Side-chain substitutions in a minibinder against a STAS/SEC14 domain-containing protein

The binder covered a surface where a loop and its neighbouring strands lie beside a helix, mixing exposed leucine and phenylalanine side chains with polar and charged ones. This surface belongs to a STAS/SEC14 domain-containing protein from Hymenobacteraceae, and the 80-residue minibinder met it with its first two helices. Every structure and binding effect described here came from computation, not experiment.

Target sequence: MIHTRTEYAITGYDELLQGVFLRFLRKGTSEEFREANQRLLQTMREYSTQRVNLDVLHLGLVSPEDQRWMANLIIPRLAELAPNNYLYIAVVVPESTFTRLAMKSIEDMSNGKGICDYCQFPNLVEAKQWLFLQPSGVLVK

Starting binder sequence: MTVVERVRGLRRLLAEGELTREEARRLFYAALVIEYGESEEATRESRRAVRAIARRHRHNHHNHLLRRVLEELAEALARQ

A model of the two together, with the target as the first chain:
Amino acid sequence: MIHTRTEYAITGYDELLQGVFLRFLRKGTSEEFREANQRLLQTMREYSTQRVNLDVLHLGLVSPEDQRWMANLIIPRLAELAPNNYLYIAVVVPESTFTRLAMKSIEDMSNGKGICDYCQFPNLVEAKQWLFLQPSGVLVK
Amino acid sequence: MTVVERVRGLRRLLAEGELTREEARRLFYAALVIEYGESEEATRESRRAVRAIARRHRHNHHNHLLRRVLEELAEALARQ
Repeated sequence: MIHTRTEYAITGYDELLQGVFLRFLRKGTSEEFREANQRLLQTMREYSTQRVNLDVLHLGLVSPEDQRWMANLIIPRLAELAPNNYLYIAVVVPESTFTRLAMKSIEDMSNGKGICDYCQFPNLVEAKQWLFLQPSGVLVK
Repeated sequence: MTVVERVRGLRRLLAEGELTREEARRLFYAALVIEYGESEEATRESRRAVRAIARRHRHNHHNHLLRRVLEELAEALARQ
């Protein structure tokens, strides 16, 4: 499993799930948020998978600008790297209303583009079970 | 079988219609319990689920992958 670990976030590849993941460990700045997502893109370049697991239990607020950045840039770039140019994104969300609204905004912007299924779950087990059930292709070189 | 091979086996069995989605979901949960060392409660729940699924498929004598995956999950859960 390849992963990058900072005080803010962990990124890597989950061999059991056969998917990439990003887990936020604390609240942070826009710069930290964007750096973590760039590291997720780098991890996605290294593996052939359609499965993305985002753990935002500790993420806190995401600005409207960063929500749009995720939906309009990062998710489309992840999809370009995925087999069939399509993603299955499972997000583990806290009970916090603000975080859920931010993730819902990203979901609404992203699901309308035909490049992913973006779904929210209350815990990591349910998210991984859902991702496990999704077929994921492999890139043929 | 490695843990990765067992999960691939579960996906194949699901794709071939040999497991229902609910069965596959529960067997994958059992794989998570084994890999991450969950609570005694989760382990007991998983043992019950694996045994129930094995009982439902007891007459499927020709599906060697299914039997191997179920046996290895049961053995690994017993070692928890």

Each trial altered the current lead, the best design up to that point, and was judged against it. Target residues are labelled as such; all others belong to the binder.

Trial 1. Phe28→Met replaced a ring on helix 2 that lay against target Leu16, Lys128, Gln129 and Phe132. The variant badly underperformed the starting design in silico, and no reliable binding arrangement emerged. Methionine is also hydrophobic, but its thin, flexible chain probably could not bridge the target's loop and helix as a broad, rigid ring did.

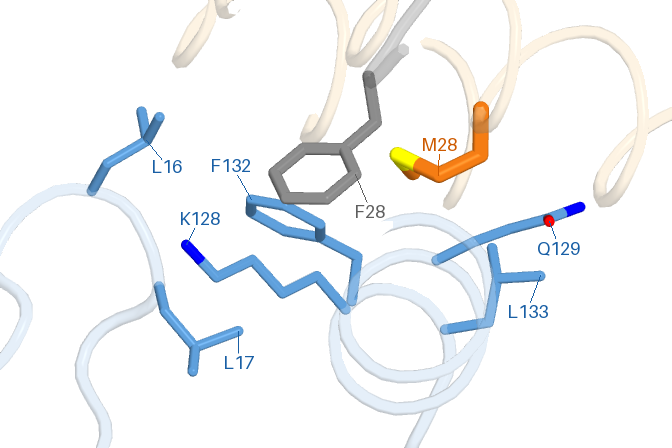
Phe28→Met near target Leu16, Lys128, Gln129 and Phe132, with the old side chain in gray, the new one in orange and target residues in blue. Only one of the repeated predictions is pictured each time, with dashes for its possible hydrogen bonds; the text counts only contacts that most of the models share.

Trial 2. Tyr29→Asp exchanged a helix 2 ring resting on target Val125 for a short acid. The substitution was predicted to diminish binding. Asp29 touched and hydrogen-bonded to target Gln129, while the backbone of Arg25 lost its bond to that glutamine. The aspartate may have competed with an existing interaction, and its charge may have been costly to shield from water.

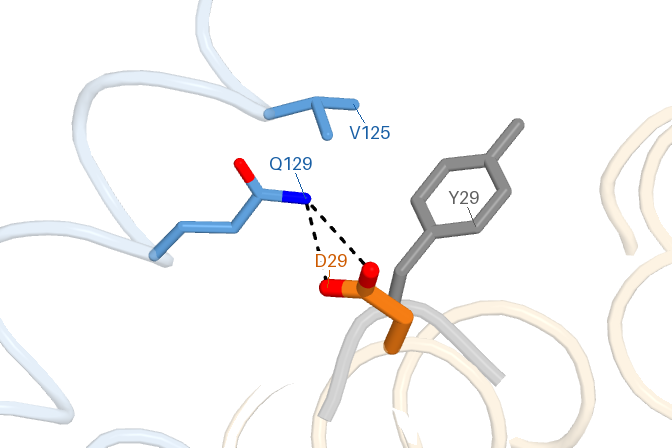
Tyr29→Asp beside target Val125 and Gln129.

Trial 3. Glu38→Gly altered a loop residue that had no stable contact with the target. This design outperformed the starting one in silico and became the current lead. Gly38 made no lasting contact either, so the interface did not explain the gain. Glycine permits backbone angles unfavourable to other residues and may have eased the turn after helix 2.

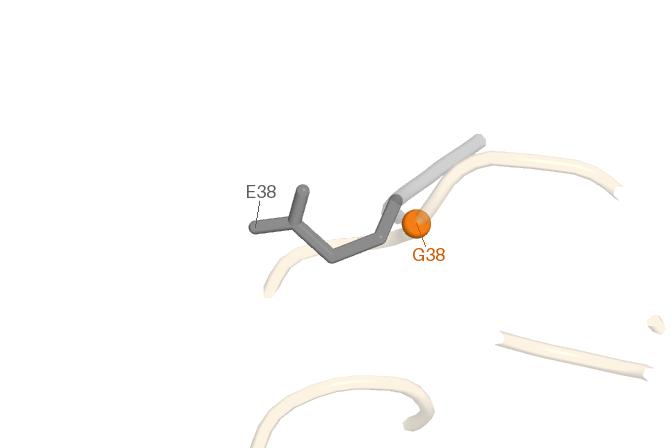
Glu38→Gly, with no target residue close enough to be drawn.

Trial 4. Tyr29→Gly removed the side chain that lay against target Val125. Binding was predicted to improve, and the substitution was carried forward alongside Gly38. Gly29 only grazed target Gln129, but Arg25 gained a hydrogen bond to it, while Arg11 drew away from target Arg51 and Ala24 from target Phe132. The ring was evidently dispensable. Unlike aspartate, glycine offered no competing side chain, which may have let Arg25 settle against the glutamine.

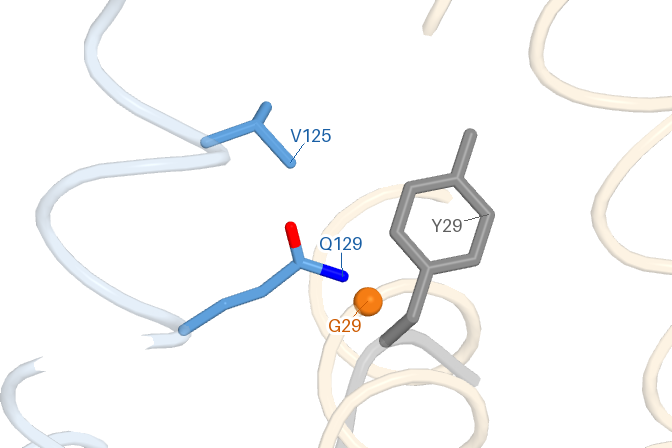
Tyr29→Gly beside target Val125 and Gln129.

Trial 5. Arg26→Gln neutralized a helix 2 residue that just brushed target Gln129. The variant matched the current lead in silico and was not adopted. Gln26 had no persistent target contact, suggesting that neither the charge nor the reach of arginine mattered much here.

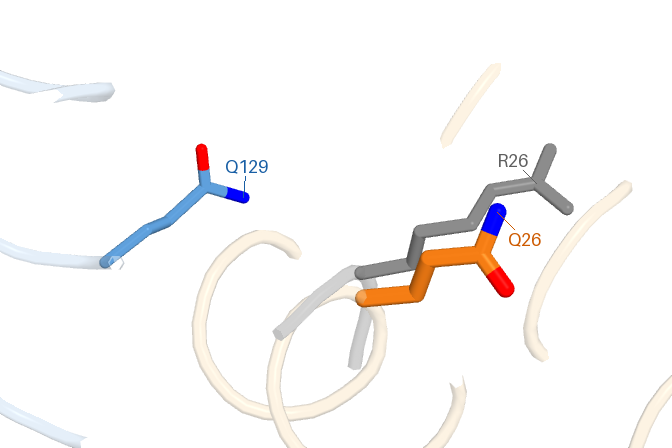
Arg26→Gln near target Gln129.

Trial 6. Val3→Tyr enlarged a residue at the start of helix 1 that sat against target Leu16. The substitution was predicted to diminish binding sharply, and the complex could no longer be modelled with confidence. A plausible reason was that the ring needed more room than was available beside the target's loop.

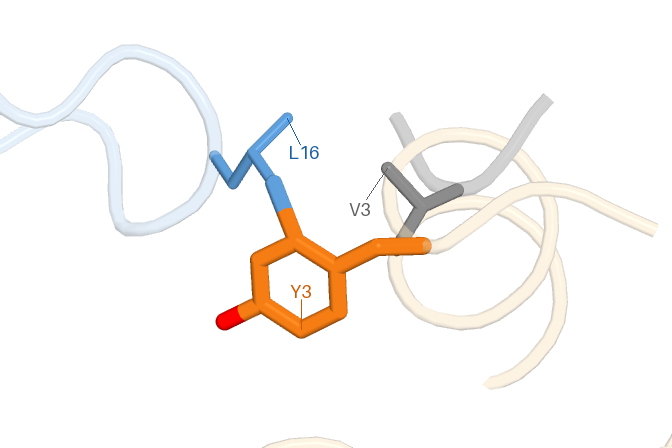
Val3→Tyr beside target Leu16.

Trial 7. Gly9→Ala added a methyl group at a helix 1 position with no regular target contact. Predicted binding was essentially unchanged, and the lead kept its glycine. Ala9 also stayed clear of the target, although Tyr36 gained contact with target Leu16. Alanine generally favours helices more than glycine does, but no benefit showed here.

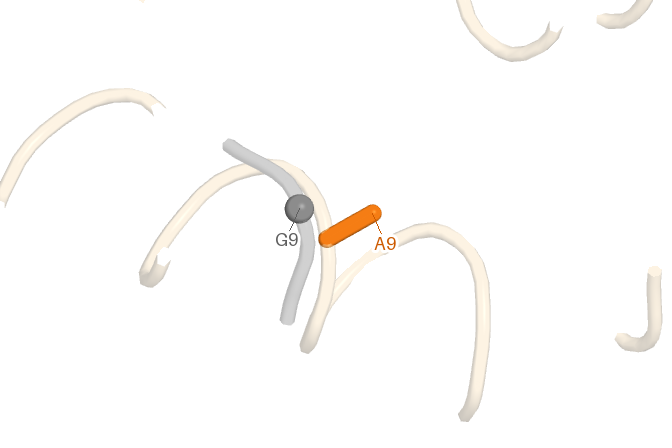
Gly9→Ala, with no target residue within drawing range.

Trial 8. Arg25→Val shortened a helix 2 residue that lay along target Gln129 and Leu133 and hydrogen-bonded to the glutamine through both backbone and side chain. The variant underperformed in silico. Val25 kept the packing and the backbone bond but could not supply the side-chain bond, a likely cause of the decline. Elsewhere, Ala24 met target Phe132, and Tyr36 touched target Leu16 and bonded to target Asp14, without making up the loss.

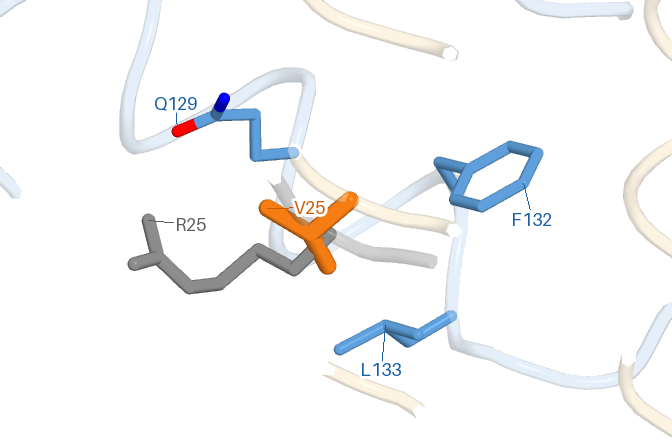
Arg25→Val among target Gln129, Phe132 and Leu133.

Trial 9. Arg21→Leu placed a hydrophobic residue early in helix 2, where arginine had leaned on target Leu133. The computed effect was weaker binding, despite a new hydrogen bond from Tyr36 to target Asp14. Leu21 made only glancing contact with target Leu133. At this edge of the interface, it probably left a nonpolar group exposed to water with little packing in return.

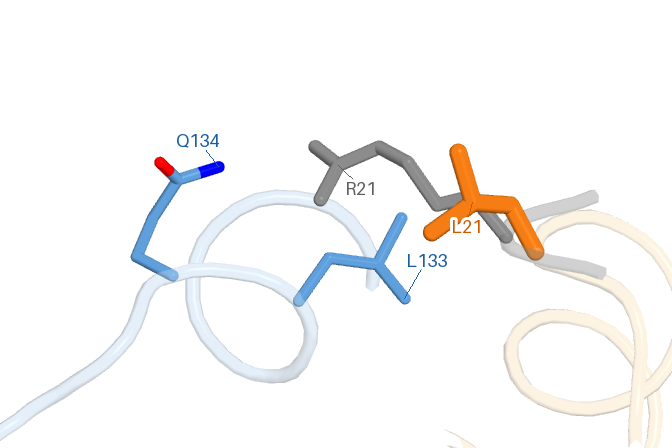
Arg21→Leu near target Leu133 and Gln134.

Trial 10. Arg21→Tyr put an aromatic ring in place of the same arginine beside target Leu133. This design underperformed the current lead by a wide margin in silico. Tyr21 scarcely reached the leucine, and Arg11 lost its hydrogen bond to the backbone of target Phe132. The rigid ring may have fitted poorly enough to shift the neighbouring interface.

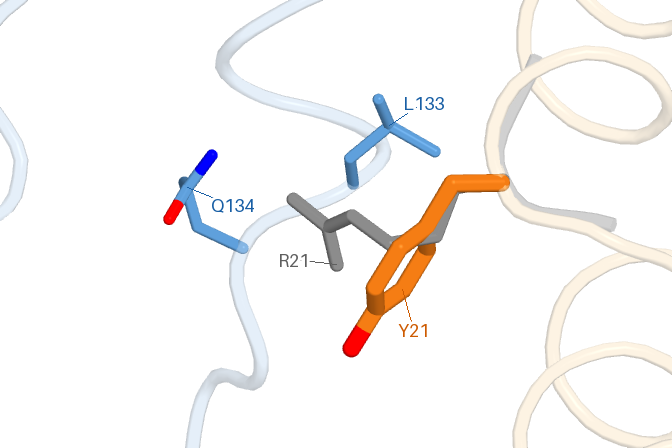
Arg21→Tyr near target Leu133 and Gln134.

Trial 11. Arg11→Leu changed a helix 1 residue that hydrogen-bonded to the backbone of target Leu17 and Phe132, rested on the latter and lay near the like charge of target Arg51. A large fall in binding was predicted, with no dependable model of the complex. Leucine cannot donate side-chain hydrogen bonds to backbone carbonyls, and that loss apparently outweighed any relief from charge repulsion.

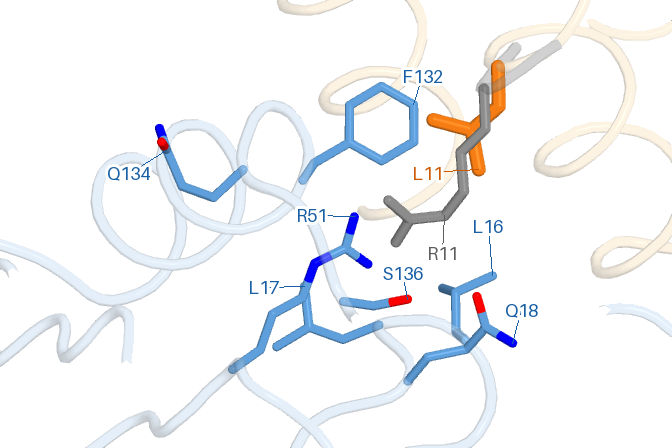
Arg11→Leu with target Leu16, Leu17, Gln18, Arg51 and Phe132.

Trial 12. Arg25→Gln offered a shorter, neutral polar group in place of the arginine that bonded to target Gln129 and touched target Leu133. It was predicted to diminish binding. Like valine, Gln25 preserved the packing and the backbone bond but made no side-chain bond. Polarity alone seemed insufficient without arginine's reach or geometry.

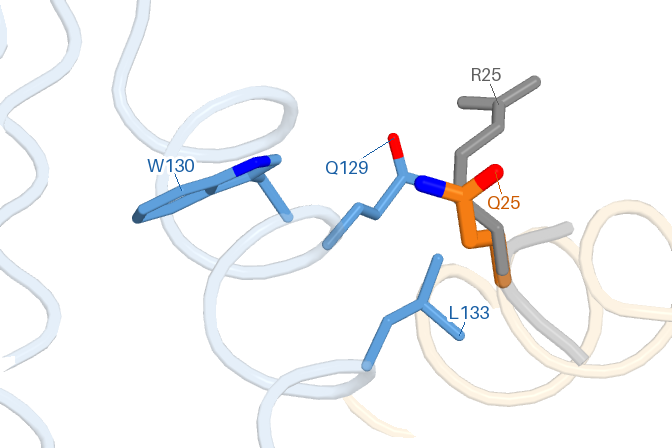
Arg25→Gln beside target Gln129, Trp130 and Leu133.

Trial 13. Leu14→Phe enlarged a helix 1 residue that had only marginal contact with target Leu133. In silico the variant performed on a par with the current lead, which was retained. Phe14 sat more fully against that leucine, and Tyr36 reached target Leu16. Arg11 gained contact with target Gln18 and traded its bond to the backbone of target Phe132 for one to the backbone of target Leu16. The added packing thus accompanied a rearrangement with no apparent net benefit.

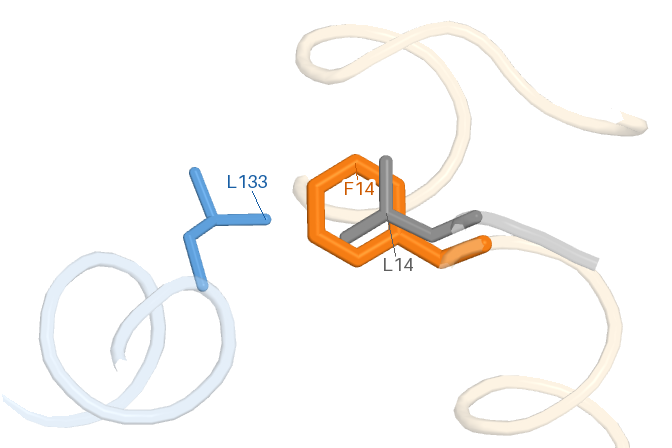
Leu14→Phe beside target Leu133.

Trial 14. Arg11→Val put a short, branched side chain where arginine had bonded to the backbone of target Leu17 and Phe132. The variant severely underperformed in silico, and its placement on the target was uncertain. Together with the leucine result, this suggested that the site needed a long hydrogen-bond donor, which a hydrophobic group could not replace.

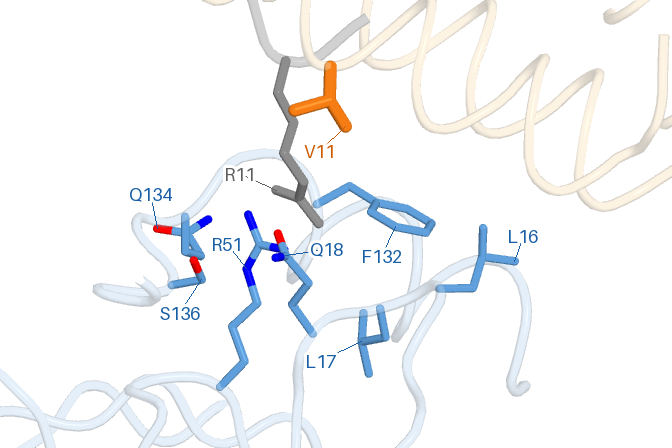
Arg11→Val with target Leu16, Leu17, Gln18, Arg51 and Phe132.

Trial 15. Arg21→Ser cut back the side chain adjoining target Leu133 to a small polar one. Predicted binding held steady, and the lead was unchanged. Ser21 still contacted the leucine, while Arg11 gained a bond to the backbone of target Leu16 and Tyr36 touched that residue. Position 21 therefore seemed to need neither length nor charge, but to suit water-compatible side chains better than leucine or tyrosine.

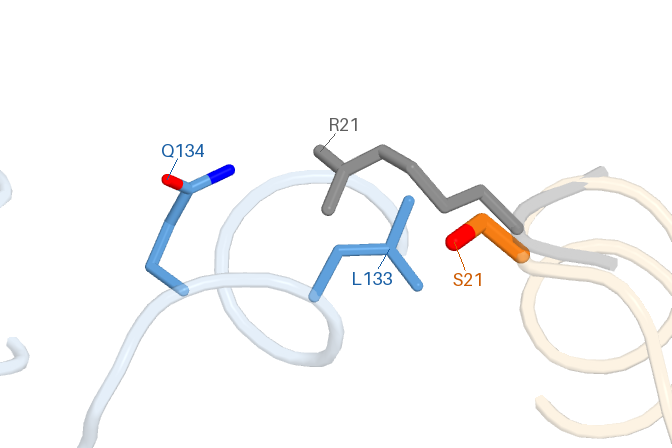
Arg21→Ser near target Leu133 and Gln134.

Trial 16. Arg25→Phe set a ring where arginine had engaged target Gln129 and Leu133. Binding was predicted to drop steeply. Phe25 kept the packing and backbone bond but lacked the side-chain bond, and although Tyr36 reached target Leu16, Arg11 lost its bond to the backbone of target Phe132. Every replacement at position 25 had forfeited the same side-chain bond, and the ring's bulk may have added a further penalty.

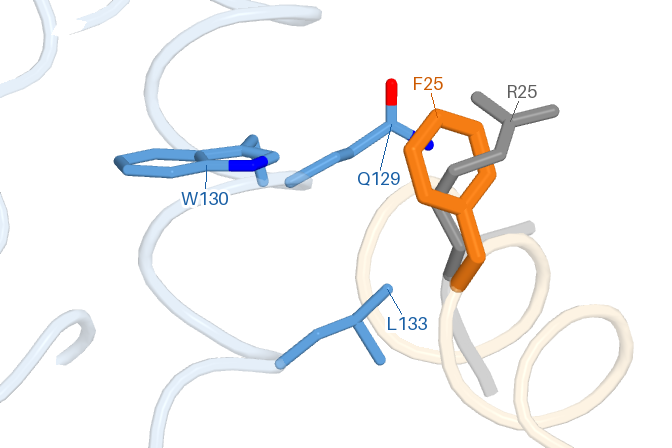
Arg25→Phe beside target Gln129, Trp130 and Leu133.

Trial 17. Tyr36→Leu altered the end of helix 2, where the ring touched target Met1 in the current lead. The two designs were comparable in silico, so tyrosine stayed. Leu36 merely skimmed target Lys128. Tyr36 had changed partners from model to model, consistent with a mobile, peripheral residue that contributed little.

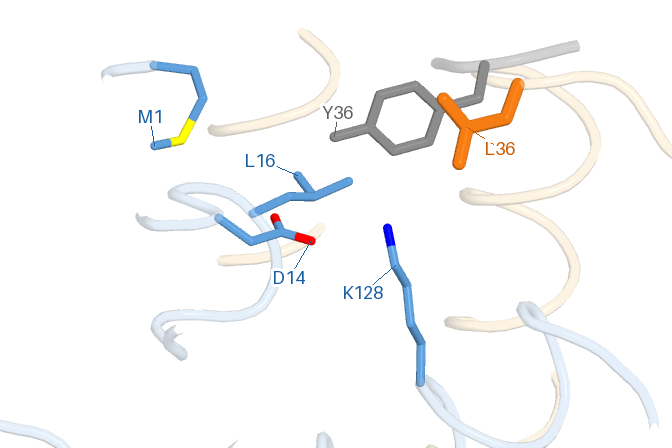
Tyr36→Leu with target Met1, Asp14, Leu16 and Lys128.

Trial 18. Val3→Thr swapped a methyl group for a hydroxyl in the side chain adjoining target Leu16. The substitution was predicted to boost binding and joined both glycines in the current lead. Thr3 kept its contact, Val4 and Tyr36 now also touched target Leu16, and Arg11 bonded to that residue's backbone. Unlike tyrosine, threonine preserved valine's compact shape, and its hydroxyl may have suited the partly exposed start of the helix. Some of these contacts had also appeared in neutral trials, so they did not fully explain the gain.

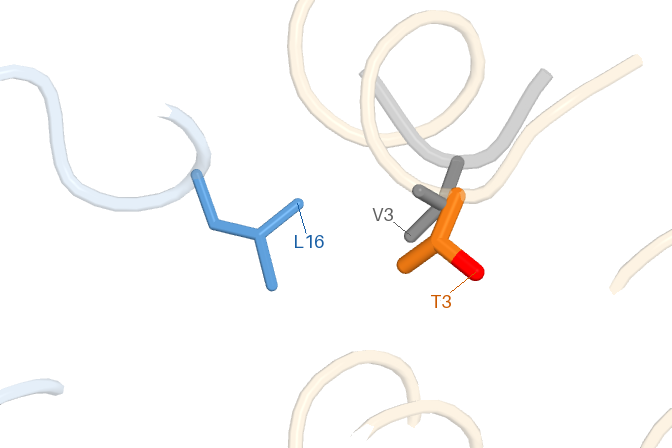
Val3→Thr beside target Leu16.

Trial 19. Val7→Ala trimmed a helix 1 side chain lodged against target Leu16 and Phe132. The variant underperformed the current lead in silico and was set aside. Ala7 made only faint contact with either residue, and both Val4 and Glu35 lost touch with target Leu16. The smaller side chain probably left a gap that loosened the surrounding hydrophobic cluster.

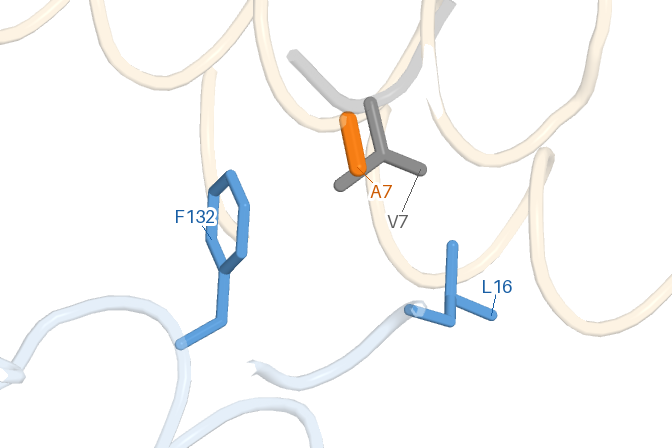
Val7→Ala near target Leu16 and Phe132.

The best design overall was the lead from trial 18, carrying Val3→Thr + Tyr29→Gly + Glu38→Gly. It far outperformed the starting design in silico, and its interface was modelled with confidence.

Final binder sequence: MTTVERVRGLRRLLAEGELTREEARRLFGAALVIEYGGSEEATRESRRAVRAIARRHRHNHHNHLLRRVLEELAEALARQ

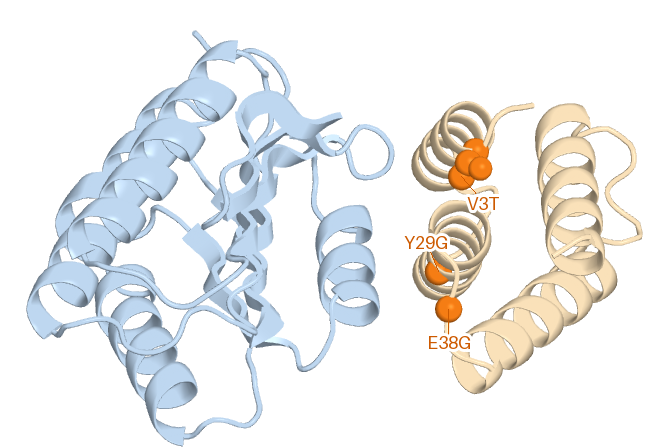
The whole final complex, with the target in pale blue, the binder in pale orange and the side chains that differ from the start as orange spheres.

For this target, the predictions favoured close hydrophobic packing around target Leu16 and Phe132, flanked by hydrogen bonds. Positions 7, 11, 25 and 28 appeared to carry the interface. Position 7 preferred the bulk of valine to alanine, and position 28 preferred an aromatic ring to flexible methionine. Position 11 called for arginine, able to reach the backbone of the target's loop despite the nearby target Arg51. Position 25 likewise favoured arginine, the only residue tried there whose side chain bonded to target Gln129.

Around this core, the predictions favoured compact threonine at position 3, glycine at positions 29 and 38, and arginine or serine at position 21, while positions 9, 14, 26 and 36 tolerated the substitutions tried. They argued against aromatic rings at positions 3, 21 and 25, leucine at position 21, aspartate at position 29, and exchanging the hydrogen-bonding arginines for hydrophobic residues.